The target was a Roadblock/LAMTOR2 domain-containing protein from a Xanthomonadales bacterium.

Its sequence: MSEKDLLVELKRVLNDYLGNVSSTESVFIATLDGHLLLDRSRFEHPLGQVSPMAGSVLGISETLASQLLKQTLQDNIVIMDKNILGLFKVQDKEDSLFFGVICDRLVNLGKMITFAKITTKEINKVLDEQNLM

The starting nanobody: EVQLVESGGGLVQPGGSLRLSCAASGYTPSIFSMGWYRQAPGKGREFVAAIVIGIITVYADSVKGRFTISRDNSKNTVYLQMNSLRAEDTAVYYCAARLDERSEEYYWGQGTQVTVSS

Structure prediction before any mutation:
Amino acid sequence: MSEKDLLVELKRVLNDYLGNVSSTESVFIATLDGHLLLDRSRFEHPLGQVSPMAGSVLGISETLASQLLKQTLQDNIVIMDKNILGLFKVQDKEDSLFFGVICDRLVNLGKMITFAKITTKEINKVLDEQNLM
Amino acid sequence: EVQLVESGGGLVQPGGSLRLSCAASGYTPSIFSMGWYRQAPGKGREFVAAIVIGIITVYADSVKGRFTISRDNSKNTVYLQMNSLRAEDTAVYYCAARLDERSEEYYWGQGTQVTVSS
Repeated sequence: MSEKDLLVELKRVLNDYLGNVSSTESVFIATLDGHLLLDRSRFEHPLGQVSPMAGSVLGISETLASQLLKQTLQDNIVIMDKNILGLFKVQDKEDSLFFGVICDRLVNLGKMITFAKITTKEINKVLDEQNLM
Repeated sequence: EVQLVESGGGLVQPGGSLRLSCAASGYTPSIFSMGWYRQAPGKGREFVAAIVIGIITVYADSVKGRFTISRDNSKNTVYLQMNSLRAEDTAVYYCAARLDERSEEYYWGQGTQVTVSS
């Protein structure tokens, strides 16, 4: 599989989320240090600036959970006046990706999270086919 | 502009190993992907391996399990460790870089010859 084929498969996975959660404004995949891999949007958001900050939020939340509360971080949800930002780990590795979602504030939160978990599993499946080497 | 310099090519016996290096220089705020293509005489360039956003490795099926792509901590140098080399791996190996996921434009190195023969 080539780099181009990888990106096509990941774009399909992101589009599936958009199709399943109609109030989604943006979805993206980035590294924990904030490098954006891919994004898809219905409404423009500054994802080049959001993704580094989201990576930091996720990293601090992981430290709080693991070091202070001795628990495993599951997900990170940031609720704002107009939007909800969800940050979902793709893998439980240090050098891993996260899946980010920006939805309308009125989104069904259960649906947002349920489909985000499905999406992270699909991302892992695509990446595992590449990384088994 | 980005400049790519390969090194590490040479002559090796079948079953041997070789390590290629590619150093990127010039101003670039980020490189989206770096990797390797190869071209045997009379054939087109074919994809070998790439590292995307510094962490995702991708391999052509013909090299999986034998070749390993990696980068140094600076993210400006990429390595291709080639093990269990075969005659069909004989080619000129080119380093390639993309600066943007949306760009179809590749930056290419000069190429380094790898020859696998007795």

All structures and binding effects here were model predictions, and experiments might show something different.

The first variant carried R98K in the binder's CDR3, numbering sequentially along each chain. If I had to sum up its predicted effect in a word, it'd be neutral. R98 had formed a salt bridge with the target's E3, whereas lysine only grazed target residues E3 and L7. Keeping a positive charge near the glutamate may have softened that loss. The starting design remained the running best.

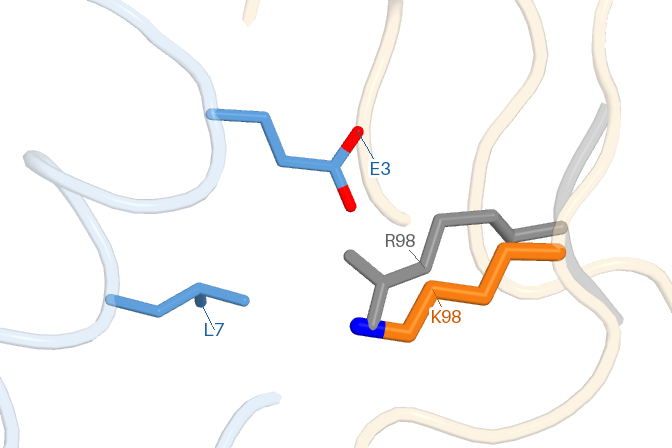
R98K beside the target's E3 and L7, with the old side chain in gray, the new one in orange and target residues in blue. Dashes in these pictures mark polar contacts in a single prediction; the text counts only contacts that most of the models share.

Next came Y59S in CDR2 with R102Y in CDR3. The model said the pair weakened the interface with the target. Y59 had brushed the target's M1 and Q130, and R102 its D39. The variant could not be placed reliably on the target, so there were no new contacts to explain the result, and it was dropped.

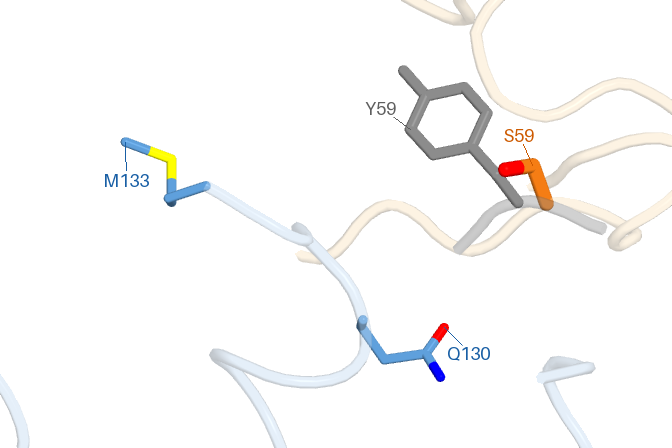
Y59S, with the target's Q130 and M133.

For I53V, in CDR2, the predicted binding outlook was positive. Isoleucine had rested against the target's strand residues T31 and L37. Valine, one carbon smaller, kept those contacts and added the target's H35. Nearby, the binder's I55 reached target S96, and its Y59 made a backbone hydrogen bond with target M1. Perhaps the smaller side chain let the loop settle more snugly. This became the running best.

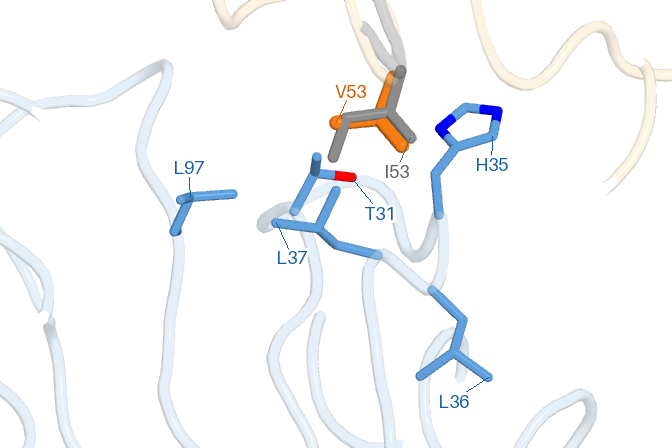
I53V among the target's T31, H35, L36, L37 and L97.

After F32Y in CDR1 and I56V in CDR2, predicted binding was better than that of the running best. Tyrosine preserved the ring's packing against the target's L7 and L37 and added a hydrogen bond to the L37 backbone, something a phenylalanine side chain cannot offer. Valine at 56 let go of target L37 but held on to L97 and L127, and the binder's Y59 lost its backbone bond. The added hydroxyl was a plausible source of the gain, though neither mutation was tested alone. Both were carried forward.

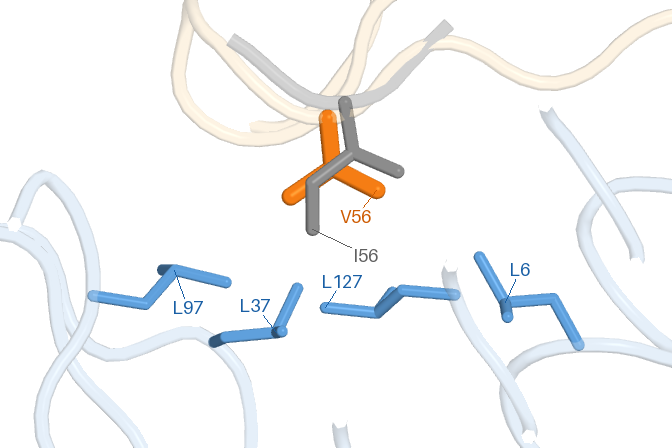
I56V, with the target's L6, L37, L97 and L127.

Then came S30Y in CDR1 with V52L in CDR2. In a word, the prediction was better. Serine had hardly reached the target's H35, while tyrosine lay against it. Leucine kept valine's contacts with target E3 and L37 and extended to L7, and the binder's framework residue F47 gained packing on E3. Both larger side chains seemed to fill available space, and both joined the running best.

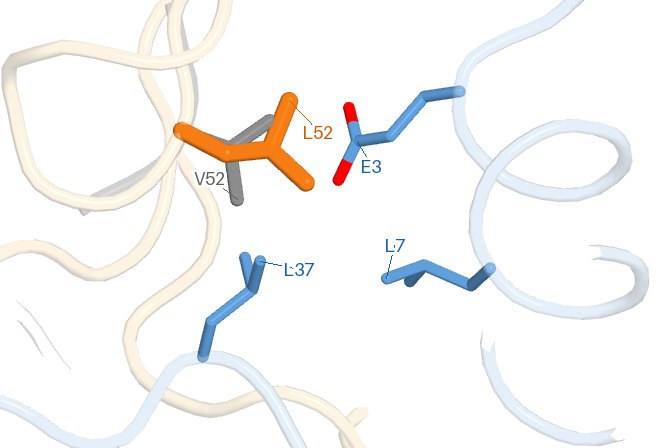
V52L, with the target's E3, L7 and L37.

Another variant paired S33V in CDR1 with I55F in CDR2. The model said this weakened the interface. Serine had hydrogen-bonded to the target's E3, which valine, lacking a hydroxyl, merely skimmed. Phenylalanine met the same target residues as isoleucine had: T31, D95, S96 and L97. I would suspect the lost bond, although the binder's Y37 and Y106 picked up bonds to E3, and the bulkier ring could also have mattered. Neither mutation was kept.

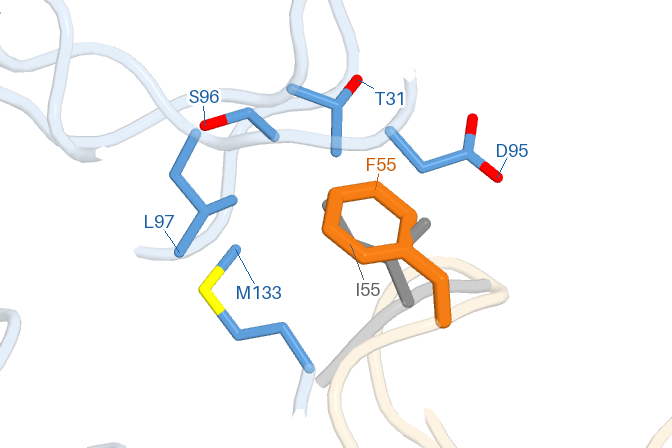
I55F, with the target's T31, D95, S96, L97 and M133.

For D100S with S103T, both in CDR3, the computed binding outlook was neutral. Neither position had a lasting contact with the target before or after, which probably explained why even removing a charge made little difference. The running best stood.

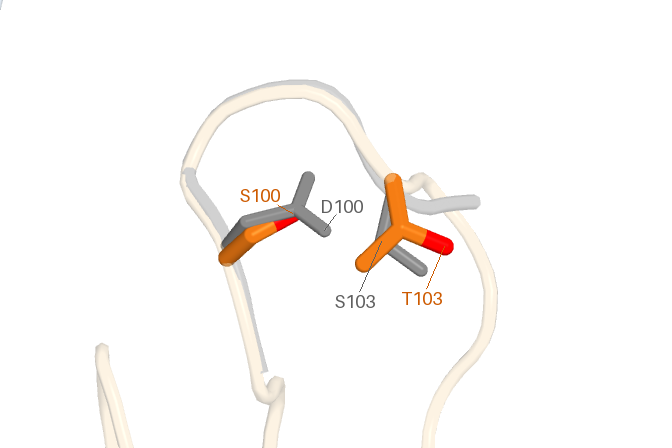
D100S and S103T, with no target residue close enough to draw.

After L52S, T57E and Y59L, all in CDR2, predicted binding was far worse than that of the running best. L52 had packed against the target's E3, L7 and L37, T57 had hydrogen-bonded to its N131, and Y59 had made only glancing contacts. No dependable bound structure emerged for the variant. Putting a small polar serine where leucine had met other leucines was a plausible cost, but the mutations could not be separated, and all were discarded.

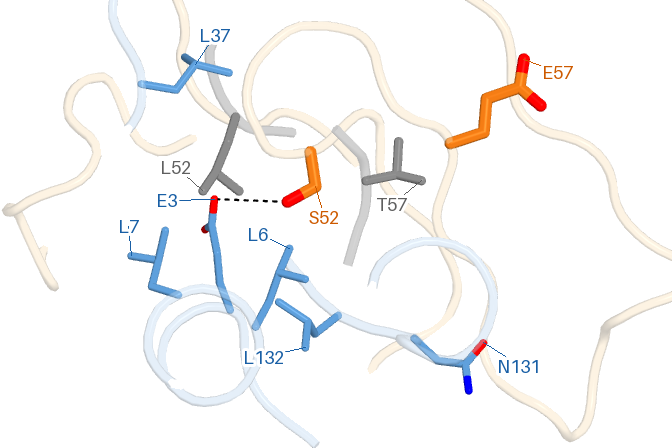
L52S and T57E, with target residues including E3, L7, L37 and N131.

S33R in CDR1 came together with E101L in CDR3. If I had to sum up that prediction briefly, it'd be far worse. Arginine replaced serine's hydrogen bond to the target's E3 with a salt bridge, but the binder's F47 lost its packing on target S2 and E3, and its L52 came away from target L7. Meanwhile, position 101 traded a salt bridge to target K11 and packing on L38 for packing on L37. Arginine may have crowded its neighbours, and the lost charge pair may have added to the damage. The variant was set aside.

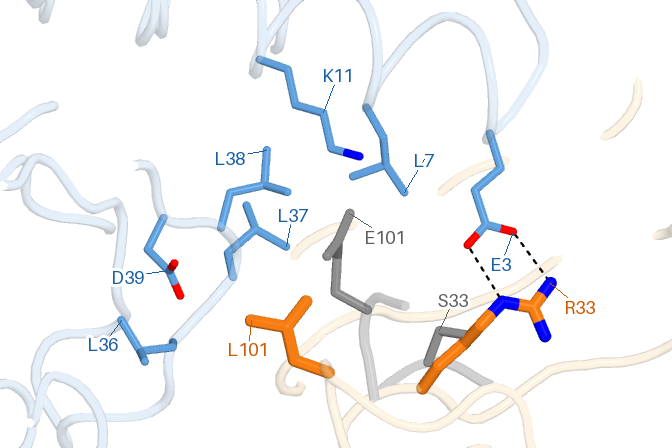
S33R and E101L, with target residues including E3, L7, K11, L37 and L38.

S103T was then tried alone. The model said it left the interface essentially intact. Neither serine nor threonine engaged the target steadily, and although the binder's K64 slipped off target M133, that carried no evident cost. The running best was unchanged.

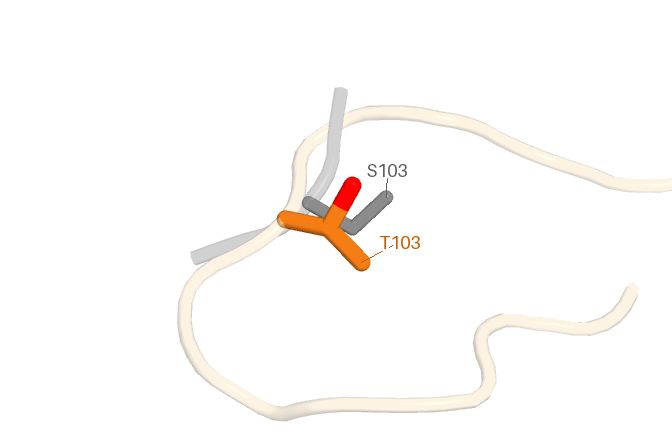
S103T, with no target residue near enough to show.

For V56P, in CDR2, the predicted binding outlook was strongly negative. Valine had sat against the target's strand residue L97, and with proline the model found no convincing way to seat the binder. Proline restricts the backbone and has no amide hydrogen to donate, so it may have distorted the segment carrying CDR2's hydrophobic side chains. Valine stayed.

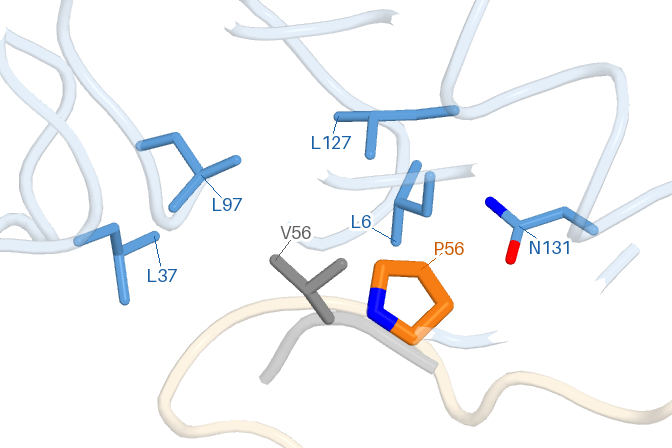
V56P, with the target's L6, L37, L97, L127 and N131.

After T57S and Y59H in CDR2, expected binding was on par with that of the running best. Serine gave up threonine's hydrogen bond to the target's N131, and histidine, like tyrosine, only brushed target M1 and Q130. This suggested that neither the bond nor that particular ring was essential. The pair was not adopted.

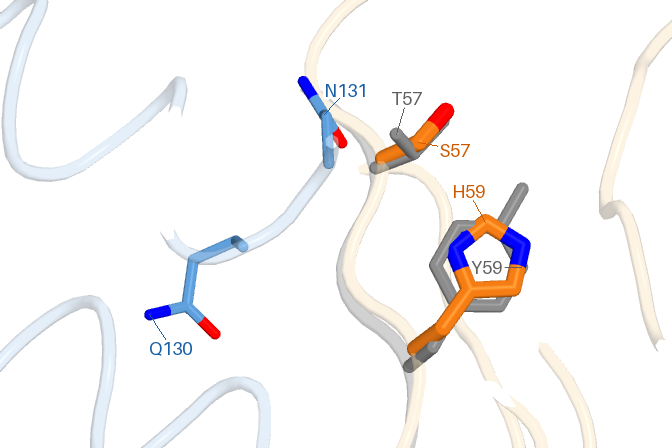
T57S and Y59H, with the target's Q130 and N131.

The next variant combined R98A and S103Y in CDR3. My one word for the prediction would be worse. Alanine lost the salt bridge to the target's E3 and made no stable contact in its place. Tyrosine brought the previously idle position 103 against target E3 and K4, while the binder's V58, D61 and K64 each lost a contact. The new packing apparently could not make up for these losses, and the running best stood.

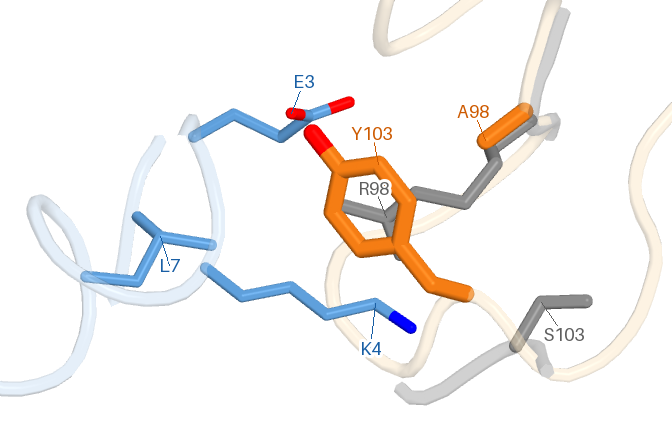
R98A and S103Y, with the target's E3, K4 and L7.

R98Y was tried with E101Q, also in CDR3, and the model said they weakened the interface. Tyrosine scarcely reached the target's E3. Glutamine kept the packing on target L38 but not the salt bridge to K11. Neutral side chains thus seemed poor substitutes for charged ones, though I could not say which position mattered more. Both mutations were dropped.

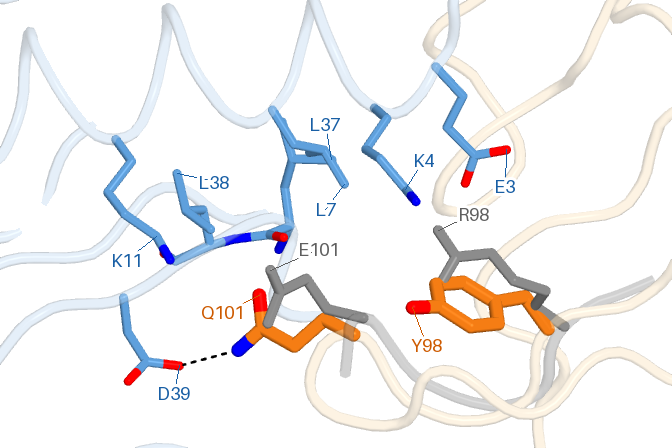
R98Y and E101Q, with target residues including E3, K11 and L38.

For Y30S in CDR1 with R98L in CDR3, the modelled binding outlook was negative. Returning to serine removed the packing on the target's H35, and leucine offered only light contact with target E3 and K4 instead of a salt bridge. Every uncharged replacement for R98 had now fared worse, always alongside another mutation, whereas lysine had been tolerated. That pointed to charge without proving it. Y30 and R98 stayed.

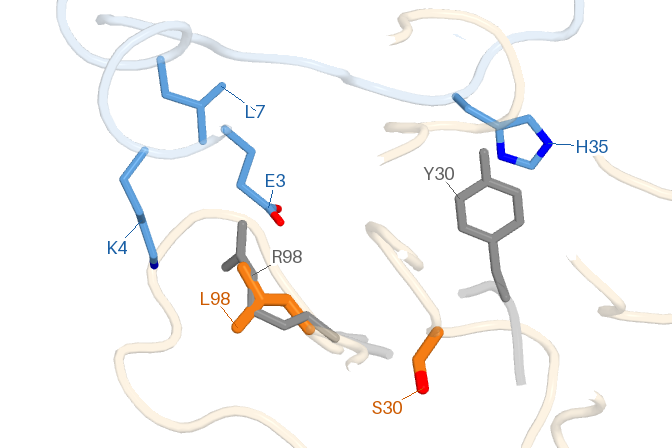
Y30S and R98L, with the target's E3, K4, L7 and H35.

After P29G, in CDR1, predicted binding was level with that of the running best. Neither residue held a contact with the target. The binder's A50 gained packing on target E3, but neither that nor glycine's flexibility brought a clear benefit, and the variant was not taken forward.

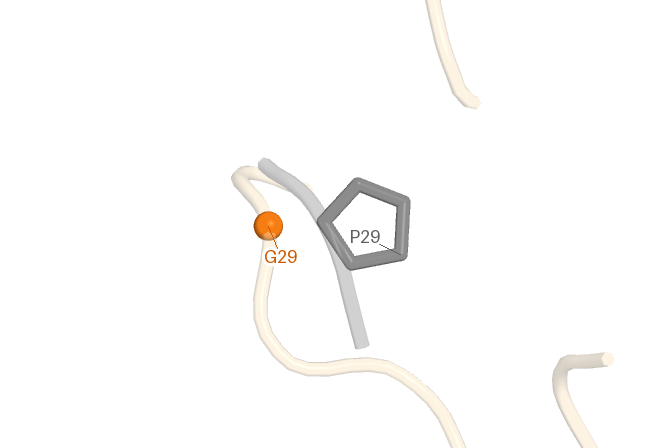
P29G, with no target residue close enough to appear.

P29G then returned alongside R102Y and Y106K in CDR3. In a word, the prediction was better. Where arginine had only grazed the target's strand residue D39, tyrosine packed against it and formed a hydrogen bond. G29 still made no steady contact, and position 106 lost its faint touch on target K4. Since P29G alone had been neutral, Y102 was the likeliest contributor, although Y106K was never isolated. R102Y had also appeared in a losing variant, so that earlier result may have reflected Y59S or the different background. All three mutations were kept.

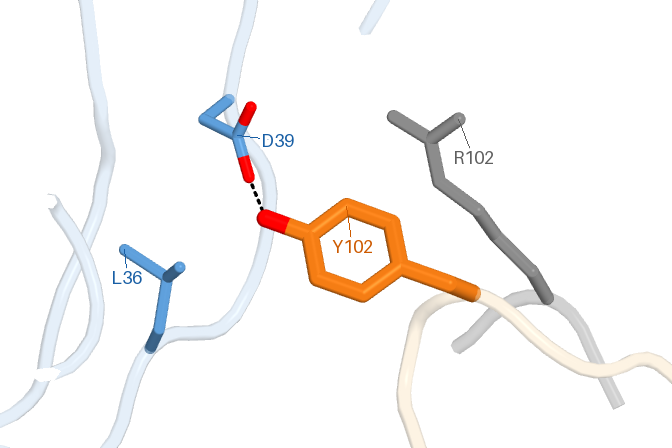
R102Y, with the target's L36 and D39.

That variant was the overall best, with a confidently modelled interface and far better predicted binding than the start. It carried P29G, S30Y, F32Y, V52L, I53V, I56V, R102Y and Y106K.

Its sequence: EVQLVESGGGLVQPGGSLRLSCAASGYTGYIYSMGWYRQAPGKGREFVAAILVGIVTVYADSVKGRFTISRDNSKNTVYLQMNSLRAEDTAVYYCAARLDEYSEEKYWGQGTQVTVSS

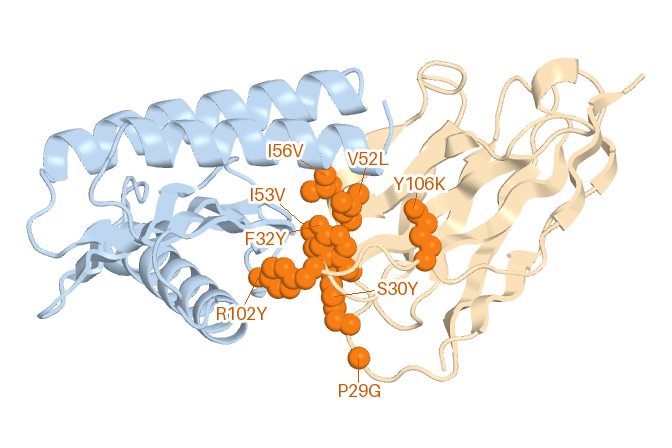
The whole final complex, with the target in pale blue, the binder in pale orange and side chains that differ from the start as orange spheres.

So what did this target want? The predictions favored aliphatic CDR2 side chains against the target's L7, T31, L37 and L97: leucine at binder position 52, valine at 53 and 56, and isoleucine at 55. Around them, they favored tyrosines at 30, 32 and 102, which met the target's H35, L37 backbone and D39 respectively, though each arrived with other mutations. The target's E3 seemed best served by a small hydrogen-bond donor at binder position 33 and a positive charge at 98, with the binder's F47, A50 and V58 packed alongside.

Glutamate at binder position 101 was a less certain preference. Variants replacing it fared worse, yet in the final model it lacked the salt bridge to target K11 and lay near the like-charged D39. The predictions argued against proline at 56 and, more tentatively because the mutations came in groups, against serine at 52, valine or arginine at 33, and an uncharged side chain at 98.